The target is the C-terminal domain-containing protein of an L-amino acid ligase from unclassified Mesorhizobium, and the binder is a nanobody.

Target sequence: MRRSHSQTAVARFLVPDREGTLDWIGGDNRAAAVSGVAEVKLYLEPKTPIVRNGDTGDLIGYVIAASPTRARADAILQRAVGLIDWSITPFST

Starting binder sequence: QVQLQESGGGLVQPGGSLRLSCAASGTTSLSIYVGWYRQAPGKERELVASIIVGGYITYAESVEGRFTISRDNVKNTLYLQMNSLKPEDTAMYYCRDDFFDSWGQGTQVTVSS

Every structure and every binding outcome described here is computed from modelled complexes of the two proteins, not measured.

If F100Y went into the binder, would the complex with the target be more or less stable? More stable, by prediction, so Y100 is carried forward into the parent. Position 100 is in CDR3, where the original F100 packs against the target's D55, a loop residue. Y100 keeps that contact. The replacement preserves the aromatic ring and adds a hydroxyl, and a ring with some polar character probably suits an acidic neighbour better than a purely hydrophobic one.

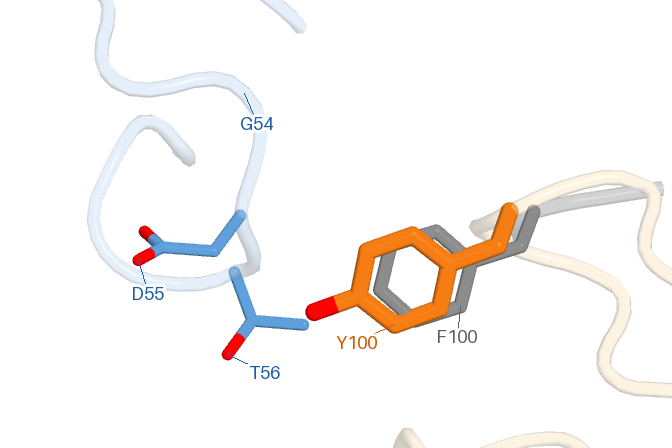
Close-up of F100Y beside target residues G54, D55 and T56, with the old side chain in gray, the new one in orange and the target's residues in blue. Here and below, any dashes link polar atoms that lie close in one sampled model; the text follows the consensus of the predictions, so the two can differ.

What's the verdict on Y56H together with Y59I, both in CDR2? Strongly unfavourable: the predicted binding is far weaker, and the parent stays as it is. In the parent, Y56 lies across the target's A9, A38 and I64, while Y59 has no steady contact with the target. In the variant, neither new side chain settles into a position the model can trust. H56 has a smaller, more polar ring than tyrosine, which may suit this largely nonpolar patch less well. The two replacements arrive together, though, so the loss can't be pinned on either one.

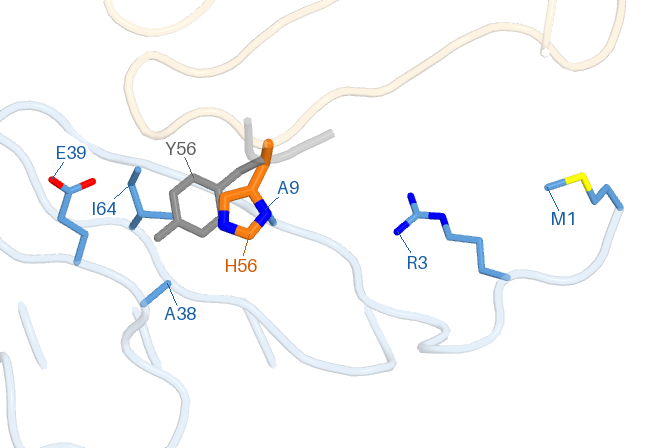
Close-up of Y56H near target residues A9, A38, E39 and I64.

Is Y100Q likely to strengthen binding? No, it probably weakens it, and by a large margin, so Y100 stays. The parent's Y100 packs against the target's D55, but Q100 has no reliably modelled placement there. Glutamine is polar, as tyrosine partly is, but it has no aromatic ring. The likely lesson is that polarity alone can't stand in for the ring at this CDR3 position.

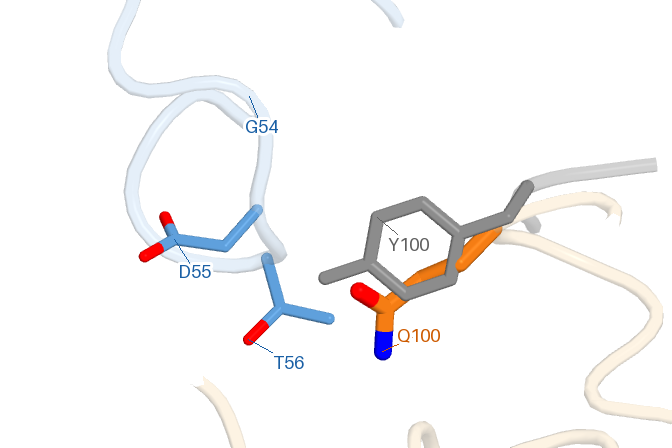
Close-up of Y100Q near target residues G54, D55 and T56.

Is binding to the target enhanced by the T58N variant? No, it is predicted to be diminished, and the parent keeps T58. This CDR2 threonine does two jobs: it packs against the target's T8, and its side chain hydrogen-bonds to the backbone of A9. N58 keeps the hydrogen bond but loses the packing on T8. Elsewhere, the binder's Y33 no longer packs on the target's V10. Asparagine has no methyl group to offer, which may be why the hydrogen bond alone isn't enough.

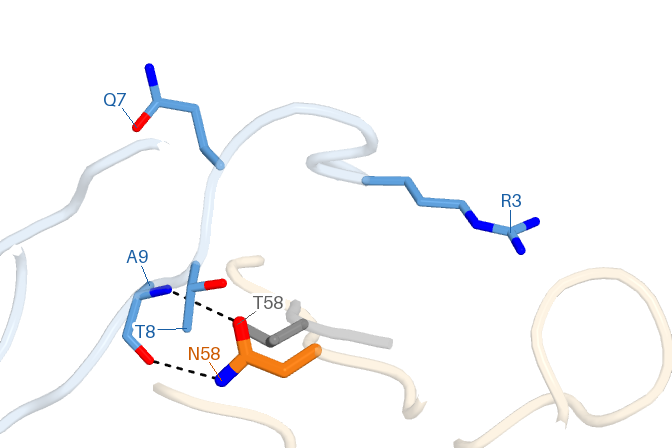
Close-up of T58N near target residues T8 and A9.

Does Y100H weaken the interaction between the binder and the target? Yes, the model expects a much weaker interaction, and Y100 remains in the parent. Histidine also carries an aromatic ring, so this is a useful comparison with tyrosine. Even so, H100 has no dependable placement against the target, where Y100 packs on D55. Histidine's ring is smaller and lacks the phenol group, so being aromatic is probably not sufficient here. Size seems to matter too.

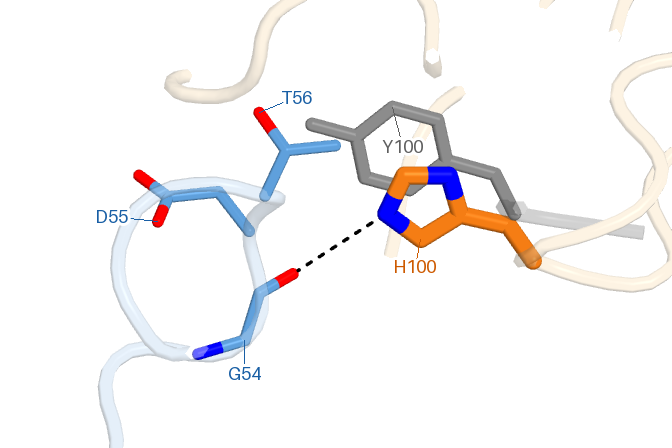
Close-up of Y100H near target residues G54, D55 and T56.

Where does the D98G variant stand relative to the parent in terms of binding the target? Far behind it, according to the prediction, so D98 is kept. This one is a puzzle if you look only at contacts: D98, in CDR3, makes no more than a slight contact with the target's F13, and G98 can't be placed with confidence. The lost contact looks too small to explain so large a drop. Glycine is the most flexible residue, so the replacement may loosen the loop that carries F99 and Y100, but the contacts don't show this.

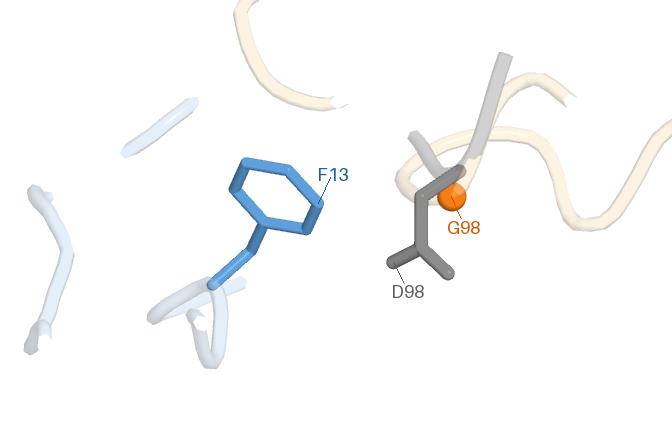
Close-up of D98G near target residue F13.

If V53T and I57L went into the binder together, would the complex be more or less stable? More stable, the model predicts, and both replacements join the parent. In CDR2, T53 packs on the target's Y62 just as V53 did. L57 makes only a faint contact with the target's Q7, where I57 had no steady one. The clearest change is at a neighbour: the binder's Y56 now hydrogen-bonds to the target's E39. That new bond may account for some of the gain, but nothing here separates the two replacements.

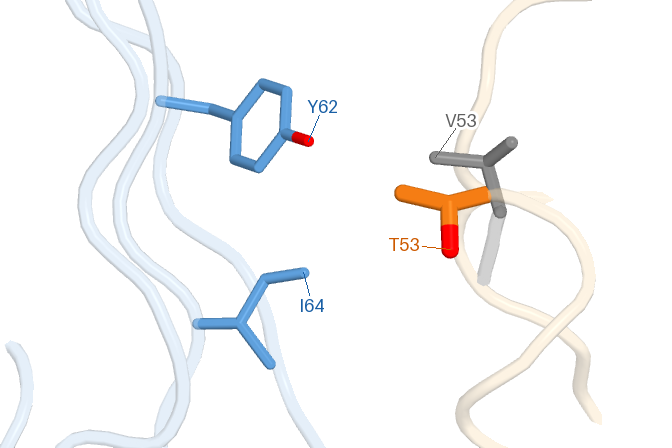
Close-up of V53T near target residues Y62 and I64.

What's the verdict on T58H with F99Y? Strongly unfavourable, with much weaker predicted binding, so T58 and F99 both stay. At CDR2, H58 loses the hydrogen bond to the backbone of the target's A9 and keeps only a trace of contact with T8. At CDR3, Y99 actually gains: it holds F99's contacts with F13, D55, T56 and L59, adds V15, and hydrogen-bonds to the backbone of D55. Y56 also picks up packing on A9 but gives up its hydrogen bond to E39. Histidine's bulk probably fits poorly where a small threonine sat, though the pairing leaves each replacement's share unknown.

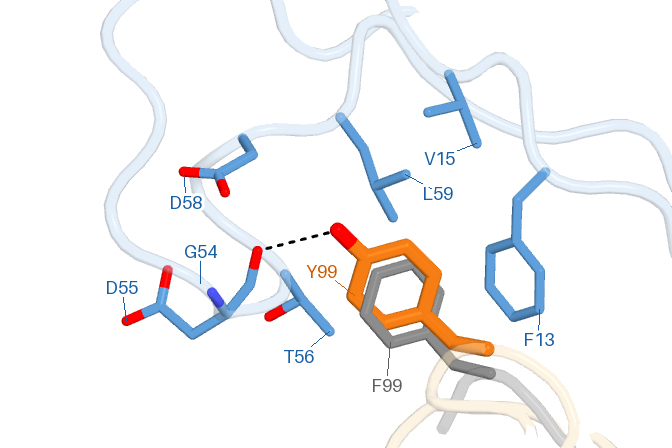
Close-up of F99Y near target residues F13, V15, D55, T56 and L59.

Is I32L, combined with S50V, likely to strengthen binding? No, it probably weakens it, and the parent is unchanged. L32, in CDR1, still packs on the target's F13 and Y62, exactly as I32 does. V50, in CDR2, loses the slight contact that S50 makes with A9, and Y33 drops its packing on V10. Leucine and isoleucine are equally greasy but differently branched, so shape may be what counts at position 32. With two replacements at once, that remains a guess.

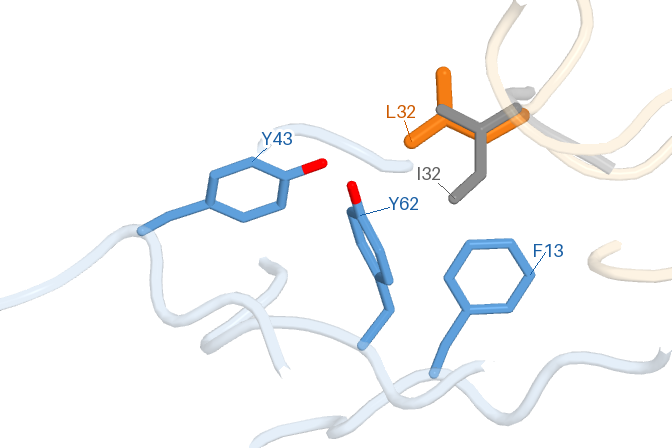
Close-up of I32L near target residues F13 and Y62.

Is binding to the target enhanced by the variant carrying T58S and F99Y? No, it is predicted to be diminished, and T58 and F99 stay in the parent. S58 keeps the side-chain hydrogen bond to the backbone of the target's A9 but loses the packing on T8. Y99 retains all of F99's packing and again adds a hydrogen bond to the backbone of D55. Serine is threonine without its methyl group, so the missing packing may well be part of the cost. Whether Y99 helps or hurts can't be read from this pair.

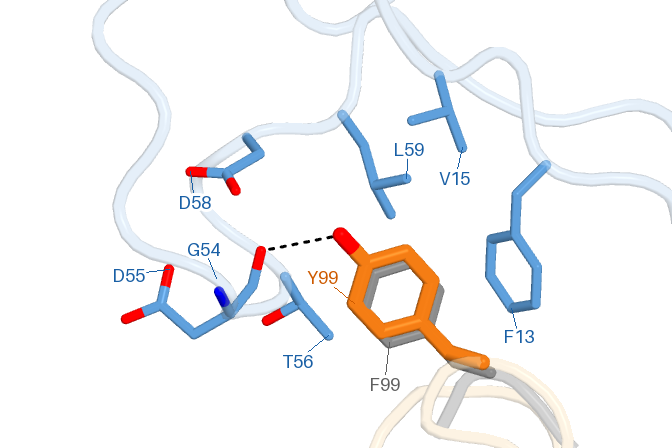
Close-up of F99Y near target residues F13, D55, T56 and L59.

Does Y33E weaken the interaction between the binder and the target? Yes, the predicted interaction is far weaker, and Y33 stays. This CDR1 tyrosine packs on the target's V10, A11 and F13, a thoroughly hydrophobic surface. E33 has no trustworthy placement in the model. The likely reason is simple: glutamate brings a negative charge and no ring to a patch that offers the charge nothing.

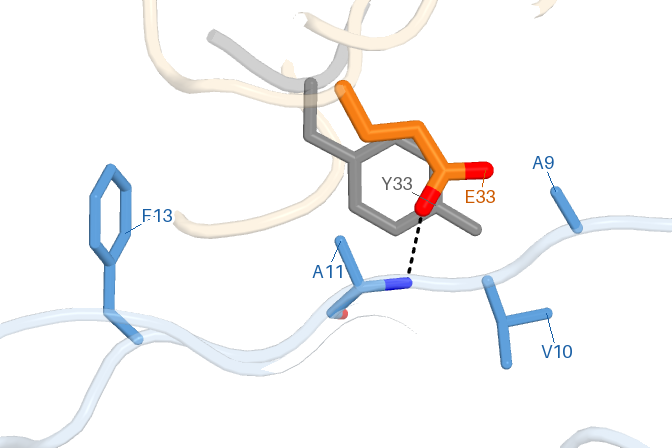
Close-up of Y33E near target residues V10, A11 and F13.

Where does the variant with Y33F and Y56F stand relative to the parent in terms of binding the target? Far behind, by prediction, so both tyrosines stay. Each replacement removes just one hydroxyl. F33 keeps its packing on V10, A11 and F13, and F56 keeps its packing on A38 and I64, but the hydrogen bond between Y56 and the target's E39 disappears. That is the only recorded contact to change, and phenylalanine can't make it, so it's a plausible source of the loss. Still, the replacement at position 33 hasn't been ruled out as a contributor.

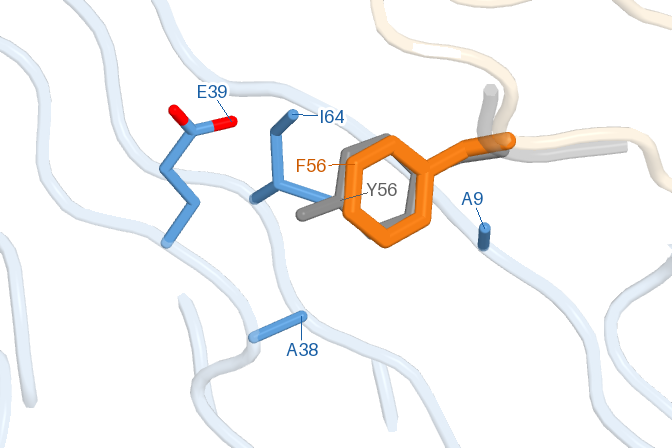
Close-up of Y56F near target residues A38, E39 and I64.

If G55R went into the binder, would the complex with the target be more or less stable? More stable, the model predicts, and R55 is carried forward. G55, in CDR2, has no steady contact with the target. R55 forms a salt bridge with E39, the same acidic residue that Y56 hydrogen-bonds to. Opposite charges attract, so a positive side chain beside E39 is a reasonable explanation for the gain.

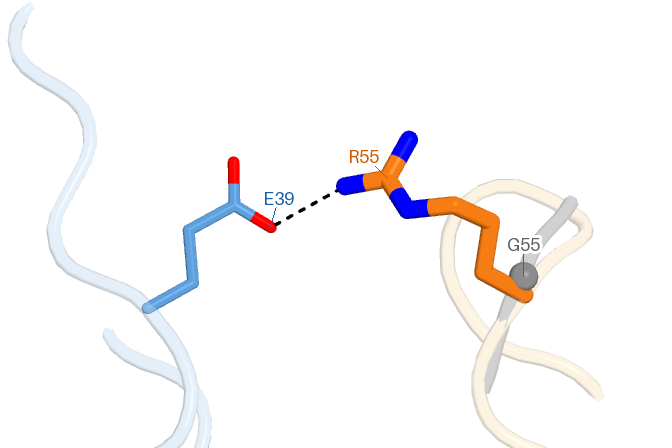
Close-up of G55R near target residue E39.

What's the verdict on Y33R? Strongly unfavourable: predicted binding is much weaker, and Y33 stays. In the parent it packs on V10, A11 and F13 of the target, whereas R33 can't be placed with confidence. Arginine is long enough to reach, but its charge probably finds no partner on this hydrophobic patch. Compare Y33E: the opposite charge meets a similar fate.

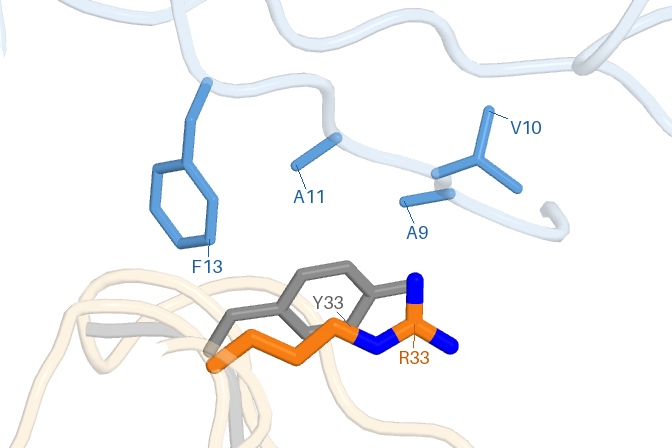
Close-up of Y33R near target residues V10, A11 and F13.

Is S31T, paired with Y100N, likely to strengthen binding? No, it probably weakens it a great deal, and the parent keeps S31 and Y100. The CDR1 replacement looks helpful on its own terms, since T31 packs on the target's T56, which S31 only grazes. At CDR3, however, N100 loses the packing on D55 and makes just a slight contact with G54. Asparagine is small, polar and ringless, so the loss at position 100 probably outweighs the gain at 31, although the two aren't tested apart.

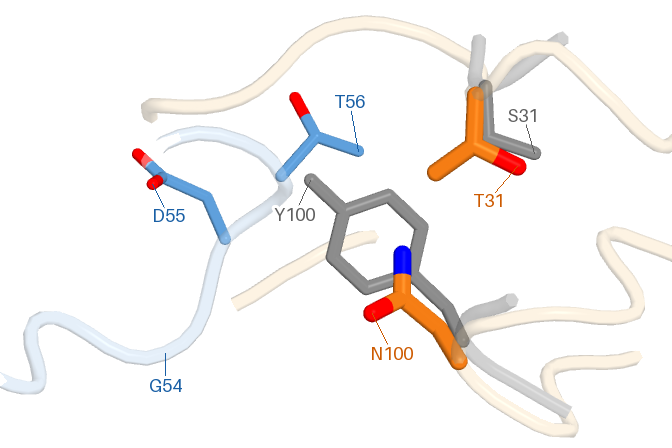
Close-up of S31T and Y100N near target residues G54, D55 and T56.

Is binding to the target enhanced by the R55N variant? No, it is predicted to be essentially unaltered, and the parent keeps R55. That is instructive, because N55 has no steady contact with the target and the salt bridge to E39 is gone. If losing the bridge costs so little, the bridge may not be the whole reason that R55 outranks G55. Perhaps simply having a side chain in place of glycine matters here, though the contacts don't settle it.

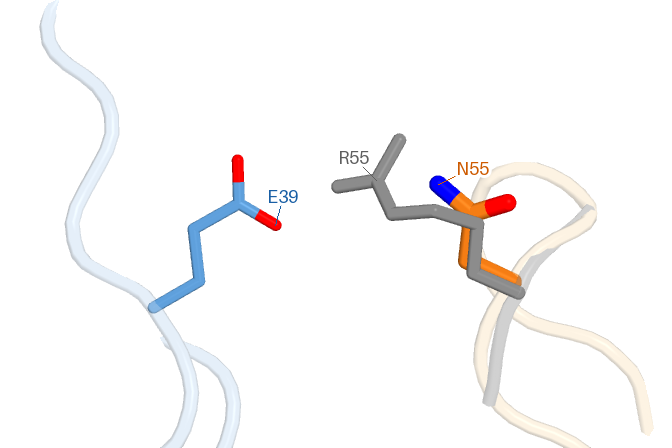
Close-up of R55N near target residue E39.

Does I52V weaken the interaction between the binder and the target? Yes, it is predicted to weaken it, and I52 stays. This CDR2 isoleucine packs on A9, V10, A11 and I64 of the target, while V52 keeps only I64. Valine is just as nonpolar but one carbon shorter, so it probably fills the hydrophobic surface less completely.

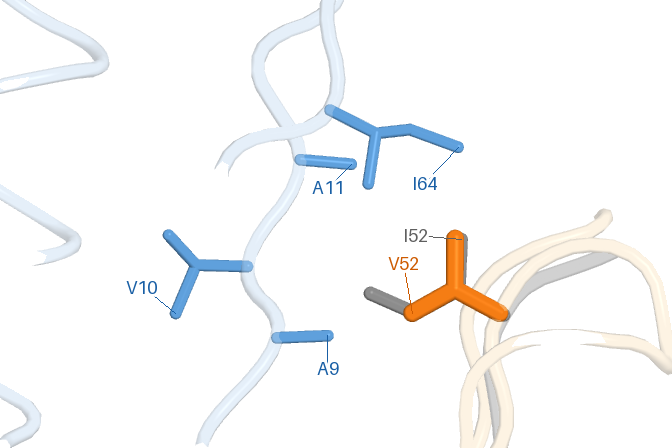
Close-up of I52V near target residues A9, V10, A11 and I64.

The best design is therefore the parent that holds F100Y, V53T, I57L and G55R, and it is predicted to bind far better than the starting binder.

Final binder sequence: QVQLQESGGGLVQPGGSLRLSCAASGTTSLSIYVGWYRQAPGKERELVASIITGRYLTYAESVEGRFTISRDNVKNTLYLQMNSLKPEDTAMYYCRDDFYDSWGQGTQVTVSS

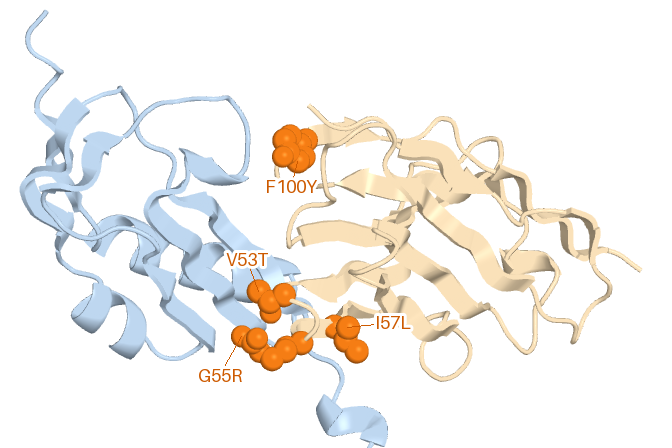
The whole final complex, with the target in pale blue, the binder in pale orange and the side chains that differ from the start shown as orange spheres.

So what does this target want from a binder? The predictions favor a nonpolar, well-filled core facing the target's A9, V10, A11, F13 and I64. Y33 belongs there, and either charge in its place is heavily penalized. I52 should keep its full size, since even valine costs something. I32 is best left alone, though its leucine version was tried only alongside another replacement.

Around that core, a few polar contacts matter. T58 needs to be small, able to hydrogen-bond to the backbone of A9, and equipped with a methyl group to pack on T8. Asparagine alone falls short, and serine and histidine do too in combined variants. Y56 appears to need both its ring and its hydroxyl, the latter reaching E39, but it too was changed only in company. Position 55 favors arginine over glycine, with asparagine about level with arginine, so a salt bridge to E39 is welcome but perhaps not essential.

In CDR3, position 100 wants a large aromatic beside D55: tyrosine ranks above phenylalanine, while glutamine and histidine fare far worse, as does asparagine in a paired variant. F99 is a sound choice, and tyrosine there remains an open question because it never appeared alone. Keep D98, even though its contacts don't explain why. Above all, avoid charge on the hydrophobic patch, and don't assume that an added contact makes up for one lost elsewhere.